# An antibody Fv against bis(5'-nucleosyl)-tetraphosphatase

Our target is an asymmetrical bis(5'-nucleosyl)-tetraphosphatase from the DPANN group: MERSAGMVLFRERNGKREYLLLHYNYKSEYWGLAKGLIEKDESEEDTALRETKEETGLEKIEFVNGFKNKIGYFLKREEKVIYKEVIWFLGKVSDENDGKVSEEHDKLGWFSYEETLKMMKFKKDRSMVVKAEKFLKNK

Our starting design is this antibody Fv: VH: EVKLVESGGGLVKPGGSLKLSCTASGITNKFKKMSWVRQIPEKRLEWVASIGWKDRTRYPDSVKGRFTISRDNVRNILYLQMSSLRSEDTALYYCARGKMLSYWGQGTLVTVSS VL: DIVMTQAAFSNPVTLGTSASISCRSTKSLLYDDGNYRLYWYLQKPGQSPQLLIYQGANLASGVPDRFSSSGSGTDFTLRISRVEAEDVGVYYCAQLFQLPITFGGGTKLEIK

Let's look at the site, numbering residues sequentially along each chain. VH faces a helical stretch of the target from Asp46 to Glu55, along with loop residues such as Glu39, Glu59 and Glu104. VL meets the target's Tyr26 loop and strand residues including Tyr73, Leu75, Arg77 and Lys84.

Every structure and binding outcome here is computed, with nothing measured. A script picks the mutations and makes each candidate from the best design so far.

## The target helix and the strands facing CDR-L1

We begin with VH N29H and VL N35F. VH Asn29 hydrogen-bonds to the backbone of target Glu54, while VL Asn35 rests against target Tyr26. Together, these mutations in the binding region are predicted to strongly disfavor binding. No reliable complex emerges, so we have no new contacts to inspect. A ring may fit poorly in place of either asparagine, but we cannot tell which.

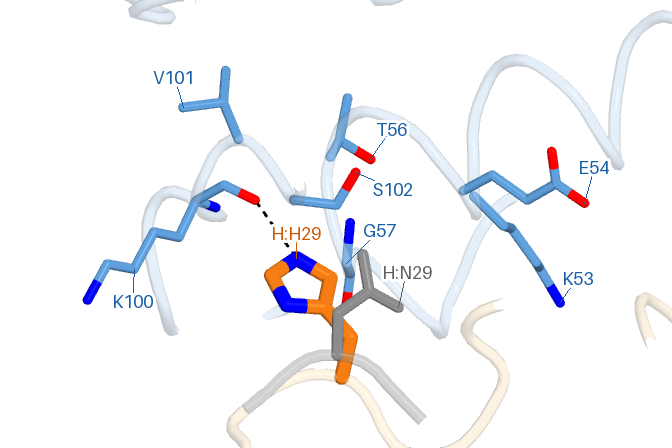
VH N29H is shown near target Lys53, Glu54 and Thr56, with the old side chain gray, the new one orange and the target's residues blue. Only one of the repeated predictions is pictured each time, with dashes for its possible hydrogen bonds; a bond that most other predictions lack is treated as absent in the text.

Next comes VH W53H/S102N. VH Trp53 lies across target Asp46, Leu49, Arg50 and Lys53, whereas VH Ser102 only grazes target Glu103. Taken as a pair, the mutations appear in the prediction to disfavor binding severely, and the Fv's placement becomes uncertain. Plausibly, the smaller, more polar histidine cannot cover the helix as tryptophan does, though S102N may contribute.

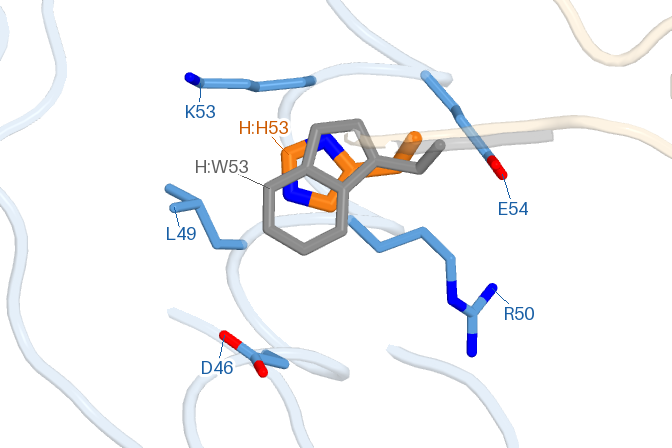
VH W53H is shown with target Asp46, Leu49, Arg50 and Lys53.

Now consider VH G98A with VL S28F/D32L. VH Gly98 has no lasting target contact, and VL Ser28 just brushes target Glu78. VL Asp32 hydrogen-bonds to target Tyr73, touches Leu75 and forms a salt bridge with Lys84. Under these mutations, predicted affinity moves sharply downward, leaving no trustworthy bound arrangement. Leucine cannot supply aspartate's polar contacts, which makes D32L a reasonable but unproven suspect.

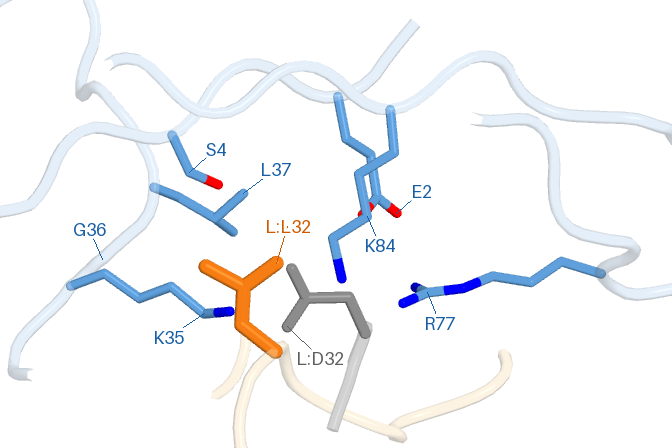
VL D32L is shown among target Lys35, Leu37, Arg77 and Lys84.

Our next candidate is VH F31I/R58N/S102T. VH Phe31 sits against target Lys53 and Glu59, VH Arg58 pairs with target Glu39, and VH Ser102 skims target Glu103. This variant is predicted to bind less strongly than the best design so far, still the starting one.

Ile31 keeps only the Lys53 contact, Asn58 loses the salt bridge, and Thr102 stays peripheral. Hydrogen bonds from VH Asn29 and VL Tyr31 also disappear. Reduced packing and lost charge pairing could both matter.

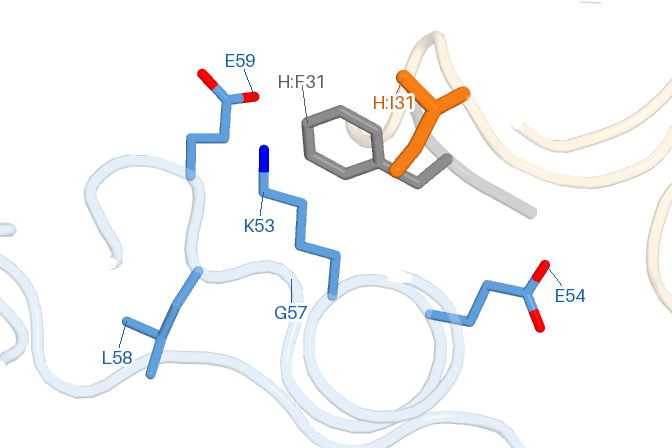
VH F31I is shown beside target Lys53, Gly57 and Glu59.

We turn to VH R97H with VL K27Y/L30S. VH Arg97 hardly reaches target Glu103, and VL Lys27 has no regular partner on the target. VL Leu30 leans on target Arg77 and hydrogen-bonds to it through the backbone. Relative to the best design so far, these mutations make the modelled interaction stronger, and we carry all three forward.

VL Ser30 keeps the backbone bond and adds a hydrogen bond to target Glu78, while the other new residues make no steady contact. Elsewhere, VH Asn29 gains a bond to the backbone of target Lys53, VL Tyr31 loses its bond to Arg77, and VL Asp32 loses its packing against Lys84. A small hydroxyl side chain may suit this charged edge, but serine's share is not isolated.

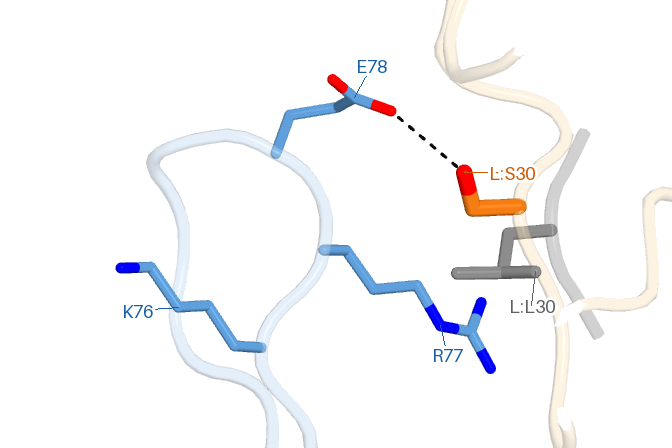
VL L30S is shown alongside target Lys76, Arg77 and Glu78.

## CDR-H1 and the light-chain loops

From this new base, take VH N29T/F31H/M100R. VH Asn29 bonds to the backbone of target Lys53 and Glu54, VH Phe31 covers target Lys53, Gly57 and Glu59, and VH Met100 touches target Glu103 and Glu104. This set of interface mutations is predicted to disfavor binding heavily, and the complex cannot be modelled with confidence. Changing two neighbors at the helix end may spoil the fit of CDR-H1, although M100R could also be responsible.

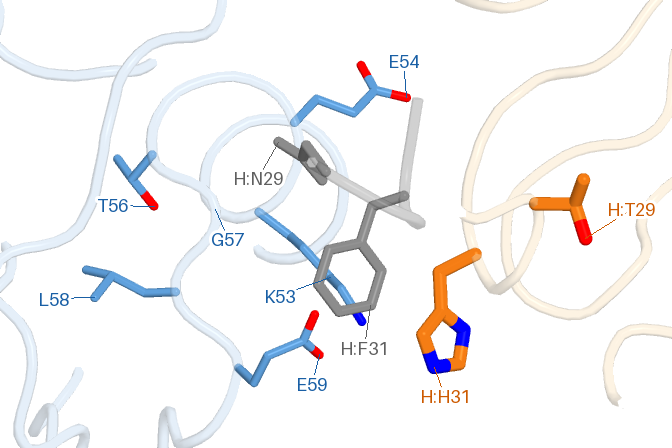
VH N29T/F31H is shown with target Lys53, Glu54, Gly57 and Glu59.

What about VL D32P/Y54H? VL Asp32 contacts target Leu75 and pairs with Lys84, while VL Tyr54, in the framework, lightly touches target Tyr26, Glu103 and Glu104. Taken together, the mutations appear to disfavor computed binding greatly, with no dependable pose to examine. Proline removes the negative charge and restricts the backbone, either of which might unsettle CDR-L1. Histidine's part is unknown.

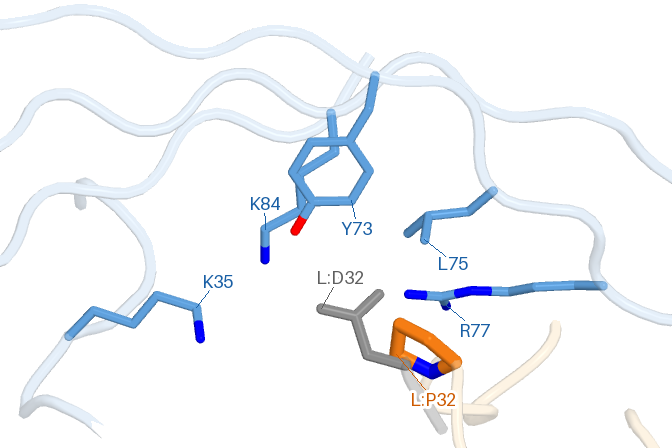
VL D32P is shown with target Lys35, Tyr73, Leu75 and Lys84.

Then we have VH N29E with VL R37I. VH Asn29 holds the target backbone at Lys53 and Glu54, and VL Arg37 grazes target Leu37. Under this pair, expected affinity moves far downward, and the binding mode is again unresolved. Glutamate is longer than asparagine and cannot donate its side-chain hydrogen bonds. Alongside histidine and threonine, it suggests that asparagine's particular geometry matters, though each replacement comes with other mutations.

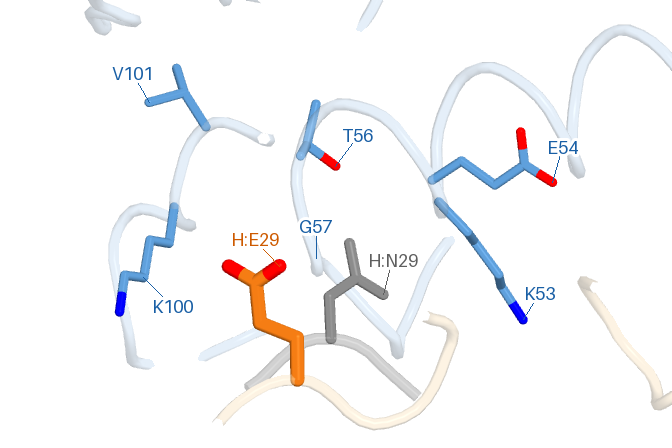
VH N29E is shown near target Lys53, Glu54, Thr56 and Lys100.

Next is VL A57S, at a CDR-L2 alanine with no consistent target contact. The variant is predicted to bind about as strongly as the best design so far, so we keep alanine. Serine also stays clear of the target, which probably explains the indifference, even though a salt bridge appears between VH Arg56 and target Glu42.

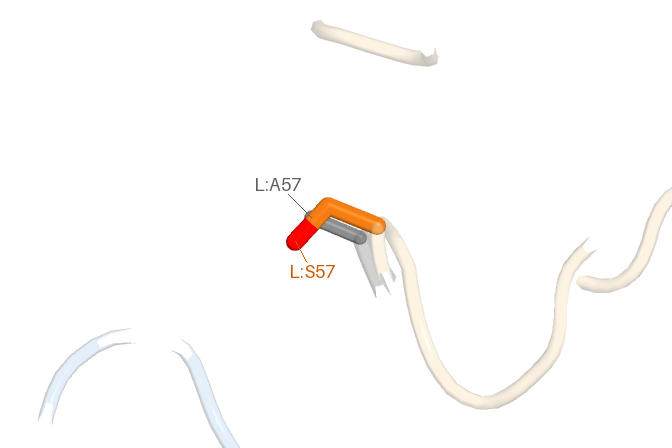
VL A57S is shown with no target residue close enough to draw.

## The glutamates around target Arg50

Now take VH K33R. In the best design so far, VH Lys33 forms a salt bridge with target Glu39. Relative to that design, K33R makes the predicted interaction stronger, and we keep it.

Arg33 bridges both target Glu39 and Glu54, despite approaching the like charge of target Arg50. Its longer reach and broad guanidinium group probably let it span the acids. Elsewhere, VL Ser28 settles against target Arg77, VL Asp32 pairs with target Lys35, and VH Lys64 nears the similarly charged target Lys40. Here the credit belongs to a single mutation.

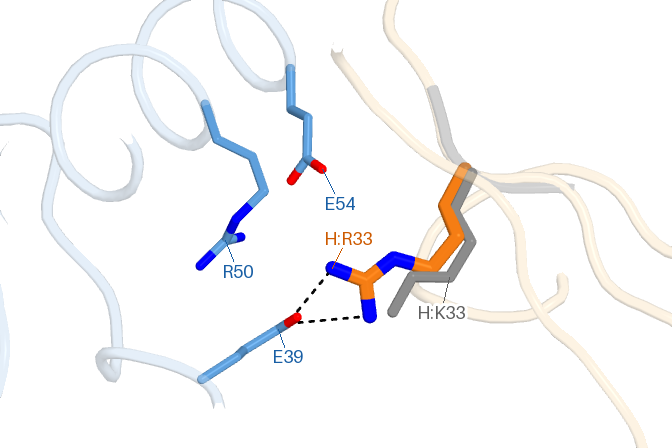
VH K33R is shown with target Glu39, Arg50 and Glu54.

The following candidate combines VH G52R with VL Y31A. VH Gly52 makes no sustained target contact, and VL Tyr31 rests on target Lys35. These mutations within the binding region are predicted to favor binding, and both are carried forward.

VH Arg52 forms salt bridges with target Glu39, Glu51 and Glu54 and lies against Arg50, while VL Ala31 loses touch with the target. Among other shifts, VH Arg33 gives up Glu39, VL Tyr54 gains packing against target Tyr26, and VL Asn58 bonds to the backbone of target Lys27. The acids plausibly outweigh repulsion from Arg50, but we cannot separate the arginine's effect from the alanine's.

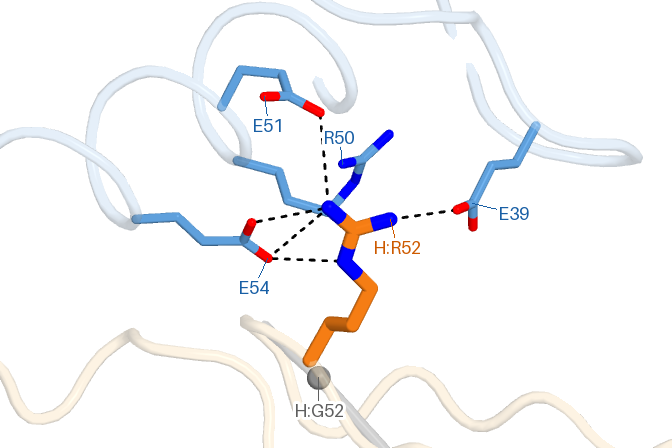
VH G52R is shown among target Glu39, Arg50, Glu51 and Glu54.

## The Tyr26 loop, the helix face and CDR-H3

VL A57S comes up again on this background, where the alanine still has no steady target contact. Taken on its own, it appears binding-neutral in the prediction and is not kept. Ser57 only brushes target Lys27, probably too lightly to matter, and VH Arg56 loses its salt bridge with target Asp46 at no evident cost.

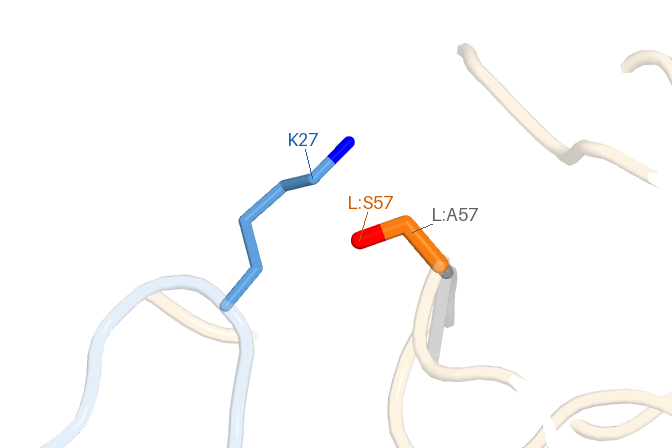
VL A57S is shown near target Lys27.

Now we pair VH W53F with VL Y54T. VH Trp53 covers target Leu49, Arg50 and Lys53, while VL Tyr54 touches target Tyr26 and bonds to the backbone of Asn25. Under these mutations, predicted affinity hardly moves, and neither is adopted.

Phe53 covers the same helix residues, suggesting that a nonpolar aromatic ring suffices where histidine may not. Thr54 loses contact with the target, perhaps offset by a new bond from VL Asn58 to the backbone of target Asn25.

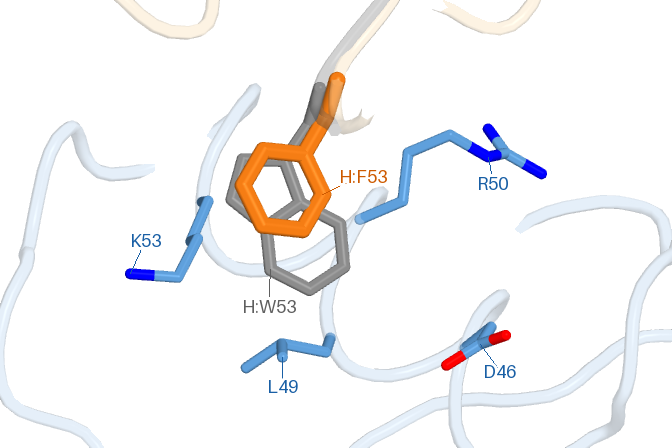
VH W53F is shown with target Asp46, Leu49, Arg50 and Lys53.

Consider VH F31L, where phenylalanine lies over target Lys53, Gly57 and Glu59. This variant is predicted to bind far less strongly than the best design so far. Leu31 retains Lys53 and Gly57 but misses Glu59, and neighboring VH Lys30 loses its salbridge to that glutamate.

Isoleucine also misses Glu59, so the reach of the flat ring probably matters. The contacts do not explain why the earlier isoleucine candidate suffers less.

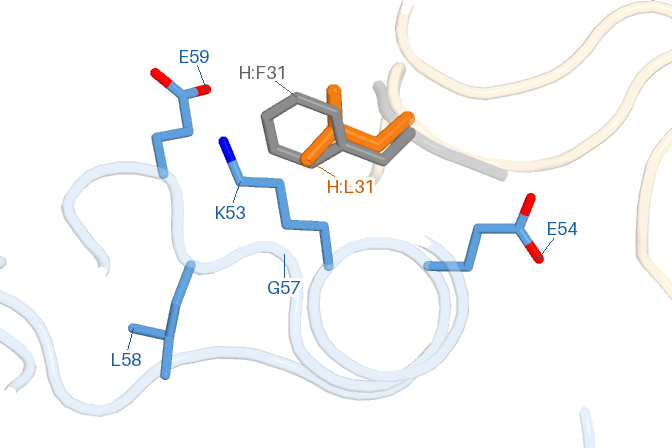
VH F31L is shown beside target Lys53, Gly57 and Glu59.

We move to VH M100K with VL S28H/S30Q. VH Met100 rests against target Glu104, VL Ser28 touches target Arg77, and VL Ser30 makes a backbone hydrogen bond to that arginine. Relative to the best design so far, these mutations make the computed interaction weaker, and we leave them behind.

VH Lys100 bonds to the backbone of target Glu104 without forming a salt bridge. VL His28 only skims target Arg77 and Glu78, and VL Gln30 preserves the backbone bond. Lost packing on either chain may be the cost.

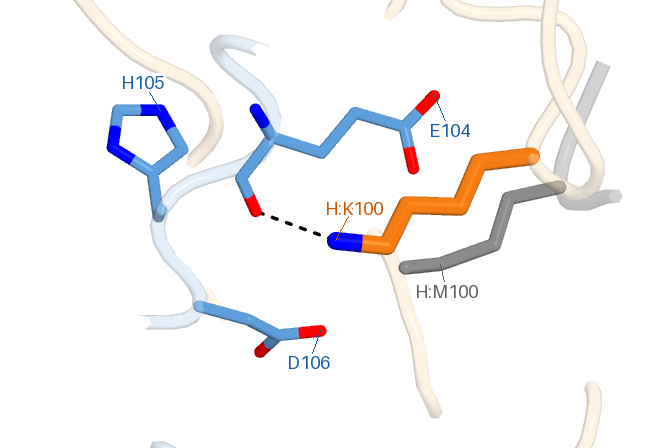
VH M100K is shown with target Glu104, His105 and Asp106.

## What this surface wants from a binder

The best design overall carries VH K33R/G52R/R97H and VL K27Y/L30S/Y31A: VH: EVKLVESGGGLVKPGGSLKLSCTASGITNKFKRMSWVRQIPEKRLEWVASIRWKDRTRYPDSVKGRFTISRDNVRNILYLQMSSLRSEDTALYYCAHGKMLSYWGQGTLVTVSS VL: DIVMTQAAFSNPVTLGTSASISCRSTYSLSADDGNYRLYWYLQKPGQSPQLLIYQGANLASGVPDRFSSSGSGTDFTLRISRVEAEDVGVYYCAQLFQLPITFGGGTKLEIK

It is predicted to bind far better than the starting design, with moderate confidence in the modelled interface.

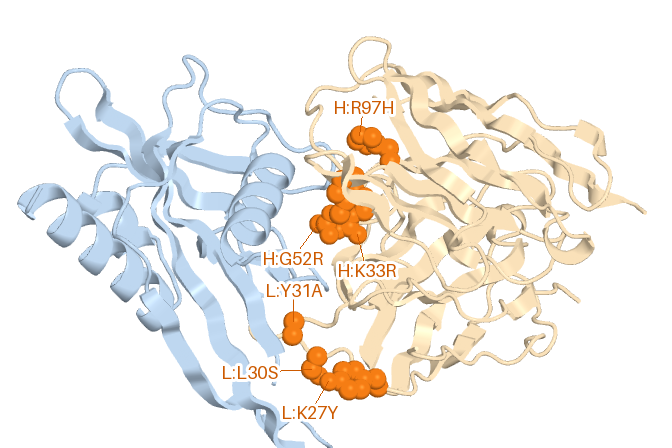
The whole final complex is shown with the target pale blue, the binder pale orange and the side chains that differ from the start as orange spheres.

The predictions favor long, positive side chains facing target Glu39, Glu51 and Glu54. Arginine at VH 33 has direct support, and arginine at VH 52 has support as part of a pair. Along the helix, they favor phenylalanine at VH 31, tryptophan or phenylalanine at VH 53, and probably asparagine at VH 29 to bond with the target backbone.

On VL, they favor keeping Asp32 against target Lys35 and Lys84, and they accommodate small residues at positions 30 and 31, though this evidence comes from combined mutations.

The clearest thing to avoid is an aliphatic replacement for VH Phe31. Be cautious, too, about adding positive charge wherever an acid is near: both candidates with a basic residue at VH 100 are predicted to bind worse, albeit with other mutations present. Added charge appears most useful where the side chain can actually reach the target's carboxylates.